# Redesigning a minibinder for a MobA-like protein

The target is a MobA-like NTP transferase domain-containing protein from *Portibacter*.

Target sequence: MVSGILLAAGNSTRMGDANKLLLPIKGEPLFVKMVRAMEHSNLDELIVVLGHDYKQMIPHCNSNALKLAINGNHLEGQTSSIKAGMQLINPSSNAVMICLADMPLITSDHLNKLLTVSNHQNIFRPMHNGRPGNPTIFPKSLFNELLDCKNPNGCKEVINTNADLLKIYDTEDPAYFSDMDTPEEYSKFAS

Starting binder: MSEELEELLEELRKYQGSEEELEERKEQIKNMDDDEGVEAIKFVIEYLKKAKKMGRKQYVYINFN

The predicted pose of the binder on its target:
Amino acid sequence: MVSGILLAAGNSTRMGDANKLLLPIKGEPLFVKMVRAMEHSNLDELIVVLGHDYKQMIPHCNSNALKLAINGNHLEGQTSSIKAGMQLINPSSNAVMICLADMPLITSDHLNKLLTVSNHQNIFRPMHNGRPGNPTIFPKSLFNELLDCKNPNGCKEVINTNADLLKIYDTEDPAYFSDMDTPEEYSKFAS
Amino acid sequence: MSEELEELLEELRKYQGSEEELEERKEQIKNMDDDEGVEAIKFVIEYLKKAKKMGRKQYVYINFN
């Protein structure tokens, strides 16, 4: 059993006061693209972590089965959102995939390719020419470290501390390395 | 914790919780801003009512710590 956690509590200031995760990409909010990719993937469980804008985002989370976390501490960085999602993990889960909501090119096929290479014992991460990508899969042996991490950049600290468990999914596919942070990037993805 | 917040948490349990989970949630939200917590729980209760009418299996966890 592999659980998916979508980190959707962010409110980037680079796009002004608007939450970039609610910006439409071909008629649908950015974060919904990842919800659908995860919903249609081989993930066994879907957990969505929301923050400040949960009232605007929850109506779009209309899957037949999912778990939602409203993280009031989202301003404390990514770690608080990972912790909130980890609280909802099914006890039978053997691994967790941490997905970011600002990656508009990820499809269910991209998630499934990463799941296929995973083994429930190692950390699996996309990488190309030394550039790390997302999402990342963590084995159950590291769940307590994900829950207890104090570093605001959560996943990085757990990976660095457990480098001996890291296995690379070497891929050139830009989907694993493309996030949306600026108005120029939004224009490219929205067209 | 205010009496209103305790009543709302008890109502929330009817949709998605056990008695054990309810006691854990009371402990987690002791230090929450009562106005912010009350607003979030009210919204979640209305959302879960709608989801139940549509036959959707939804679970919402509120974390302000």

All structures and binding outcomes here are computed predictions, not measurements.

## Round 1: Y47V/Q58S

Problem: Binder Y47 rests against target I58 and L68 and hydrogen-bonds to C61's backbone; binder Q58 bonds to target S63's backbone. Is Y47V/Q58S predicted to improve on the start?

Solution: No, it is a large step backward, with no reliably placed complex. Valine may be too short to replace the ring, though Q58S could contribute.

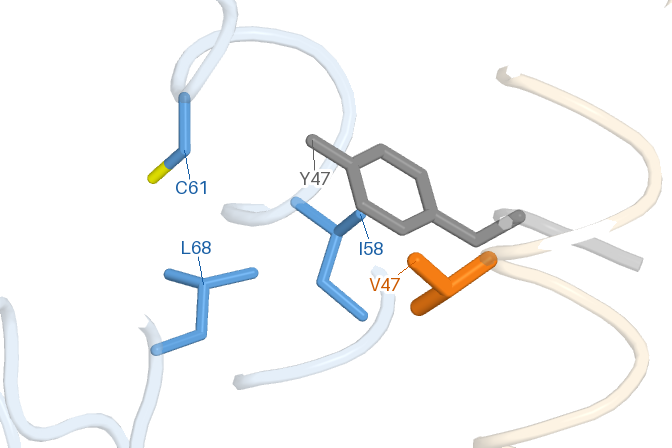
Y47V, with the old side chain gray, the new one orange, and target I58, C61 and L68 blue. Only one of the repeated predictions is pictured each time, with dashes for its possible hydrogen bonds; the text goes by what most predictions agree on, which may be fewer bonds.

## Round 2: E39R

Problem: In the binder's third helix, E39 forms a salt bridge with target K55. Does E39R leave predicted binding better or worse?

Solution: Neither; it looks about equal, so E39 stays. Arginine only grazes target Y54. The bridge seems dispensable, or new contacts elsewhere compensate.

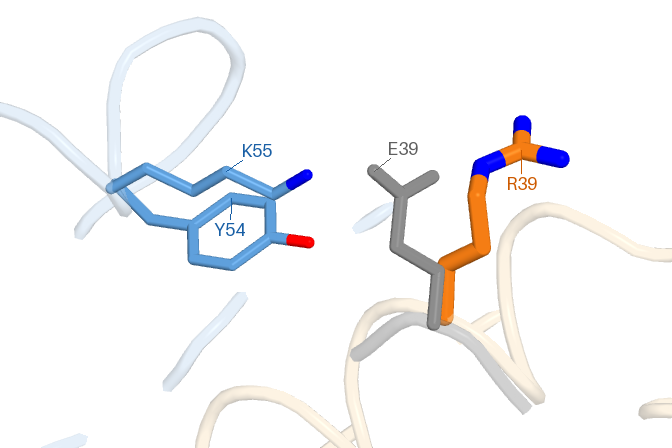
E39R beside target Y54 and K55.

## Round 3: Y59M/N63I

Problem: On the binder's strand, Y59 pairs backbones with target L66 and L68 and touches L88; binder N63 pairs with target I70 and G72. Would Y59M/N63I make modelled binding worse or better?

Solution: Far better, and both replacements carry forward. M59 retains only the L68 pairing, while I63 keeps its pairing and adds target A84. That hydrophobic contact may explain the gain, but neither replacement is tested alone.

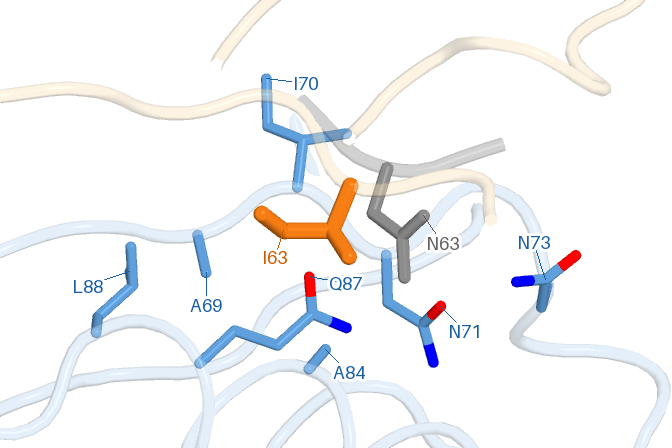
N63I among target I70, A84, Q87 and L88.

## Round 4: E39D/Y61F

Problem: Binder E39 bridges to target K55; the binder's strand residue Y61 pairs with target L68 and I70 and touches L88. Does E39D/Y61F help or harm predicted binding?

Solution: It harms it greatly. The salt bridge and ring contact survive, so the cause is unclear; the shorter acid or missing hydroxyl could matter.

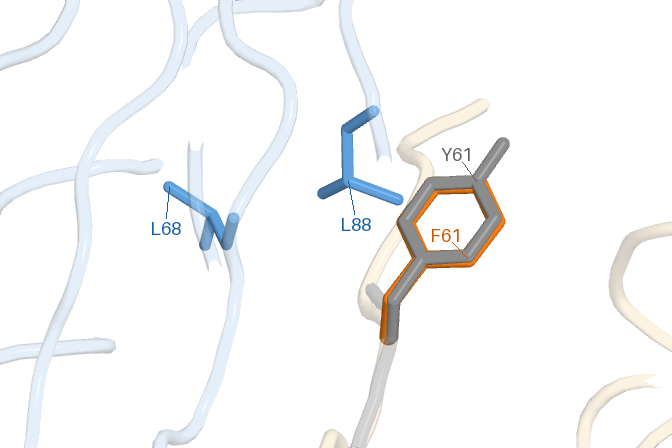
Y61F beside target L68 and L88.

## Round 5: E24S/E36D

Problem: The binder's helical E24 and E36 just brush target Q87 and G72, respectively. If built, would E24S/E36D be expected to beat the best design so far?

Solution: Probably not; it falls short. Neither new residue holds a target contact, though losing such faint touches explains little.

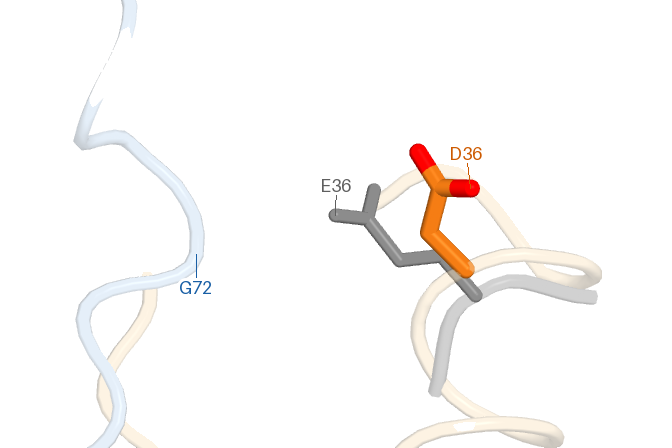
E36D near target G72.

## Round 6: Q58Y/M59Q

Problem: Binder loop residue Q58 bonds to the backbones of target C61 and S63 and touches N62; binder M59 pairs with target L68. Does Q58Y/M59Q make the modelled association less stable?

Solution: Yes, it does. Y58 lies along target N62 through N64, and Q59 adds target N64 and K67, but binder R56 and K57 lose their hydrogen bonds. The new contacts may unsettle the loop.

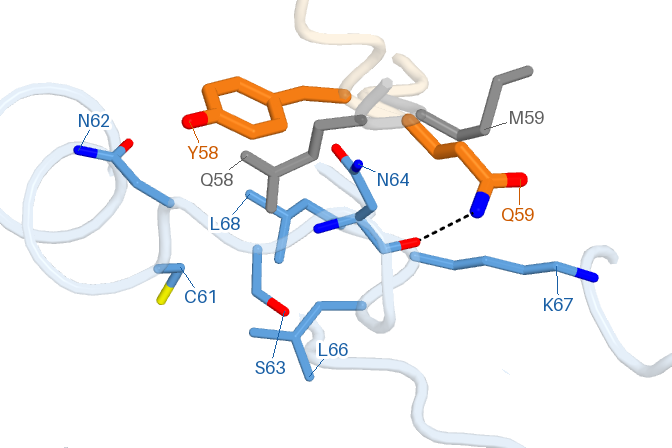
Q58Y/M59Q along target N62, S63, N64 and K67.

## Round 7: Q58K/I63L

Problem: Binder Q58 holds the target's C61–S63 loop, and binder I63 meets target A84. Is Q58K/I63L a predicted improvement?

Solution: No, it is a major setback. L63 keeps the same partners and K58 adds a bond to target N62, yet binder R56 and K57 again lose theirs. Loop disruption or leucine's different branching could be responsible.

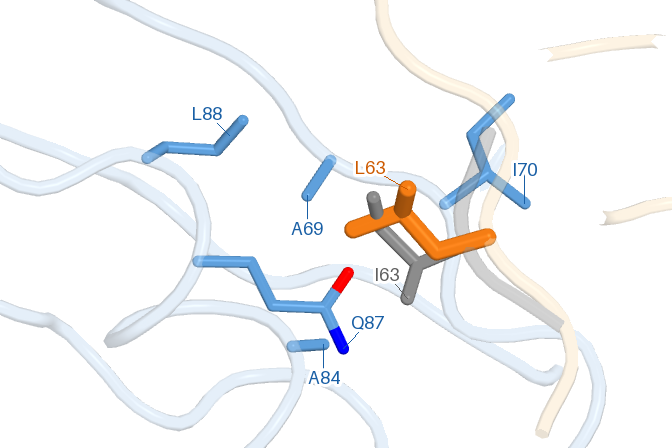
I63L among target I70, A84 and L88.

## Round 8: E39Y/Q58D

Problem: Binder E39 engages target K55, while binder Q58 bonds to target C61 and S63. Is predicted binding better or worse with E39Y/Q58D?

Solution: Much worse. Both new side chains merely skim the target. Since round 2 tolerates losing the salt bridge, suspicion falls on aspartate, which lacks glutamine's reach and hydrogen-bond donor.

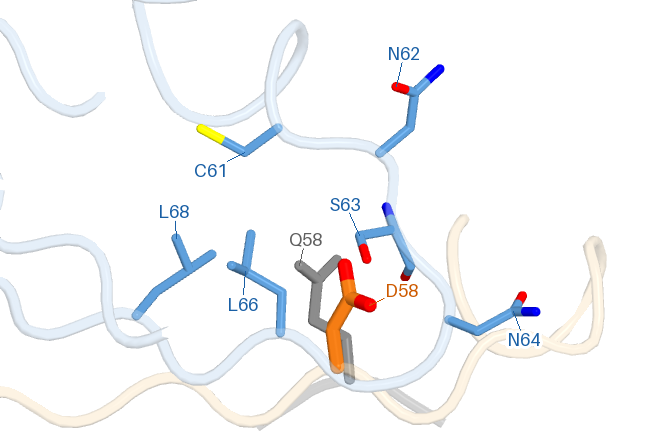
Q58D beside target C61, N62 and S63.

## Round 9: F64H

Problem: Just past the binder's strand, F64 leans on target G72 and N73. Would F64H make expected binding worse or better?

Solution: Better, so it is kept. Histidine preserves both contacts and hydrogen-bonds to N73. A polar ring probably suits this polar target loop.

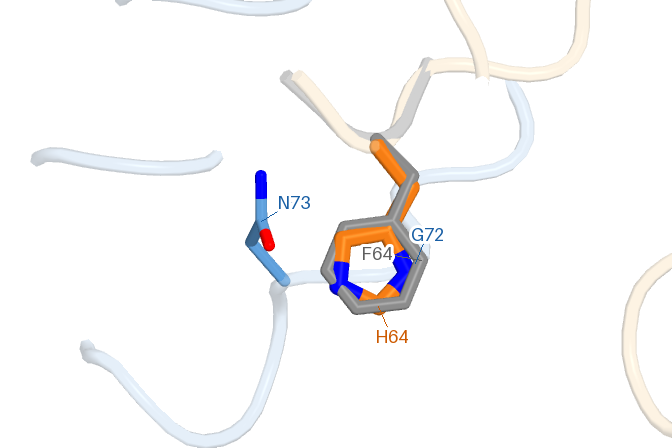
F64H against target G72 and N73.

## Round 10: Y47W/Y61F

Problem: Binder Y47 now touches target I58, and binder Y61 touches target L88. Does Y47W/Y61F help or harm computed binding?

Solution: It harms it badly, although W47 adds target C61 and F61 keeps its partners. Both variants containing Y61F fall sharply, suggesting that the hydroxyl matters, though the contacts do not show why.

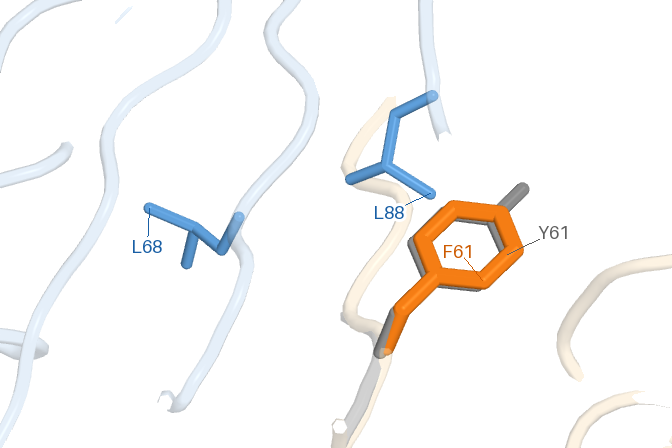
Y61F with target L68 and L88.

## Round 11: E36A/G55N

Problem: Binder E36 grazes target G72, and the binder's loop residue G55 grazes target N64. Would E36A/G55N be expected to outdo the best design so far?

Solution: Probably not; it ranks lower. Neither replacement makes lasting contact. The loop may need glycine's flexibility, or E36 may matter, since round 5 also removes it.

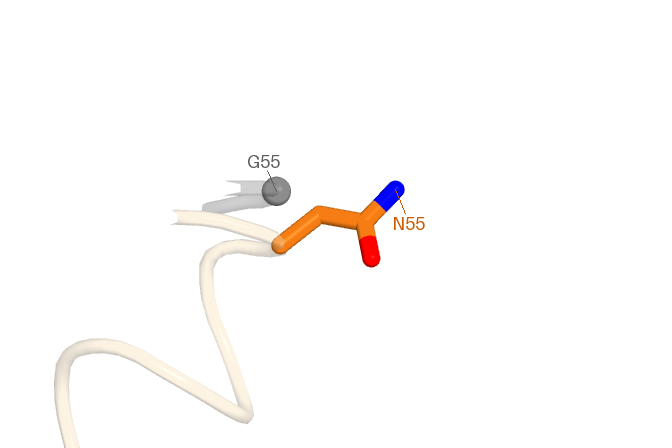
G55N, with no target residue close enough to draw.

## Round 12: V60L

Problem: The binder's strand residue V60 sits against target L68. Does V60L destabilize the predicted complex?

Solution: Yes, severely, even though leucine reaches target I58, L68 and I70. It may crowd a snug hydrophobic site, and it favors strands less than valine does.

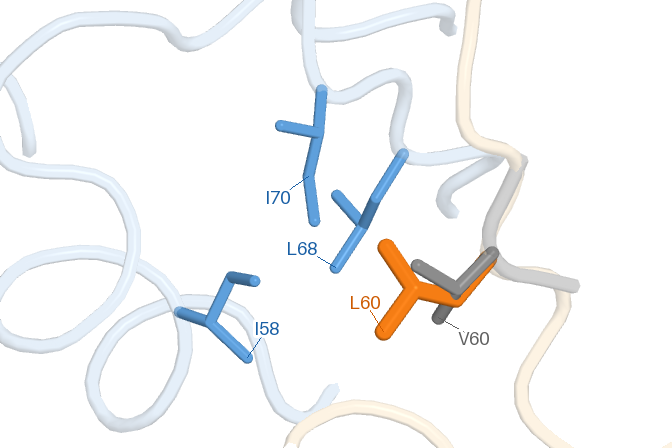
V60L among target I58, L68 and I70.

## Round 13: R56K/K57N

Problem: In the binder's loop, R56 bonds to target N62 and touches N64; binder K57's backbone bonds to target N64. Is R56K/K57N predicted to be an improvement?

Solution: Yes, and both carry forward. K56 scarcely reaches the target, while N57 keeps the bond. Binder Y47 and Y61 gain target N62 and K67, respectively, so the loop may let its neighbors settle closer.

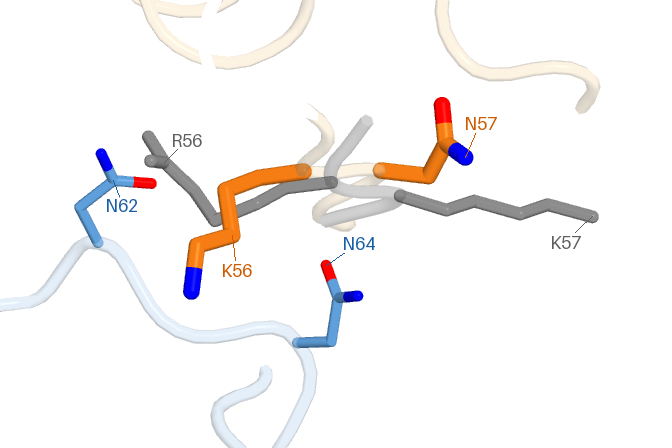
R56K/K57N near target N62 and N64.

## Round 14: F43W/I63V

Problem: The binder's helical F43 nestles against target Y54, K55 and I58; binder I63 meets target A84. Does F43W/I63V leave modelled binding better or worse?

Solution: Worse. Both keep their partners, but binder Y47 loses target N62. Tryptophan might nudge the helix, or valine might underfill its site.

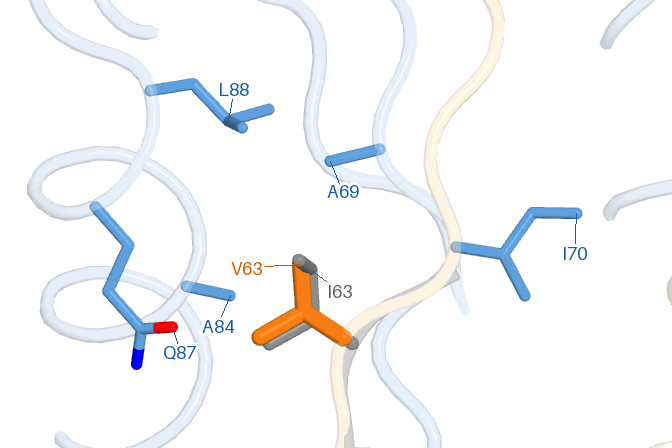
I63V among target I70, A84 and L88.

## Round 15: F43V/A51P

Problem: Binder F43 covers target Y54, K55 and I58, while A51, in the same binder helix, brushes target N62. Would F43V/A51P make predicted binding worse or better?

Solution: Far worse, and no dependable bound arrangement emerges. Valine removes a broad ring and proline tends to break helices; either could be the cause.

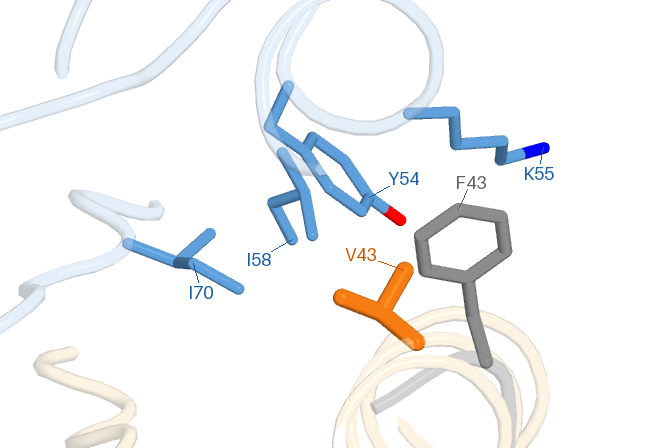
F43V facing target Y54, K55, I58 and I70.

## What this target wants

The overall best design carries R56K/K57N/Y59M/N63I/F64H and is predicted to bind far better than the start, with a confidently modelled interface.

Final binder: MSEELEELLEELRKYQGSEEELEERKEQIKNMDDDEGVEAIKFVIEYLKKAKKMGKNQMVYIIHN

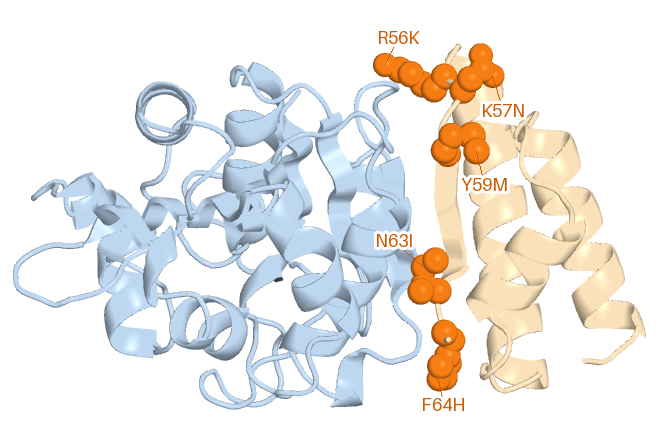
The final complex, with the target pale blue, the binder pale orange and replaced side chains as orange spheres.

The predictions favor a binder strand that pairs with the backbone of target L68, I70 and G72. Along it, they prefer compact V60 against target L68 and, judging from paired replacements, tyrosine at 61 by target L88 and isoleucine at 63 by target A84. Just beyond, a polar ring at binder position 64 suits target N73.

On the binder's helix, aromatic F43 and Y47 cover target I58, and variants that shrink or enlarge them fare worse. The binder's loop does best with K56, N57 and a Q58 that bonds to the target's backbone, while the E39 salt bridge looks optional.

The predictions argue against leucine at binder position 60 and, less directly, against phenylalanine at 61, aspartate at 58, replacing E36 or putting proline in the third helix. Fit appears to matter more than added contacts.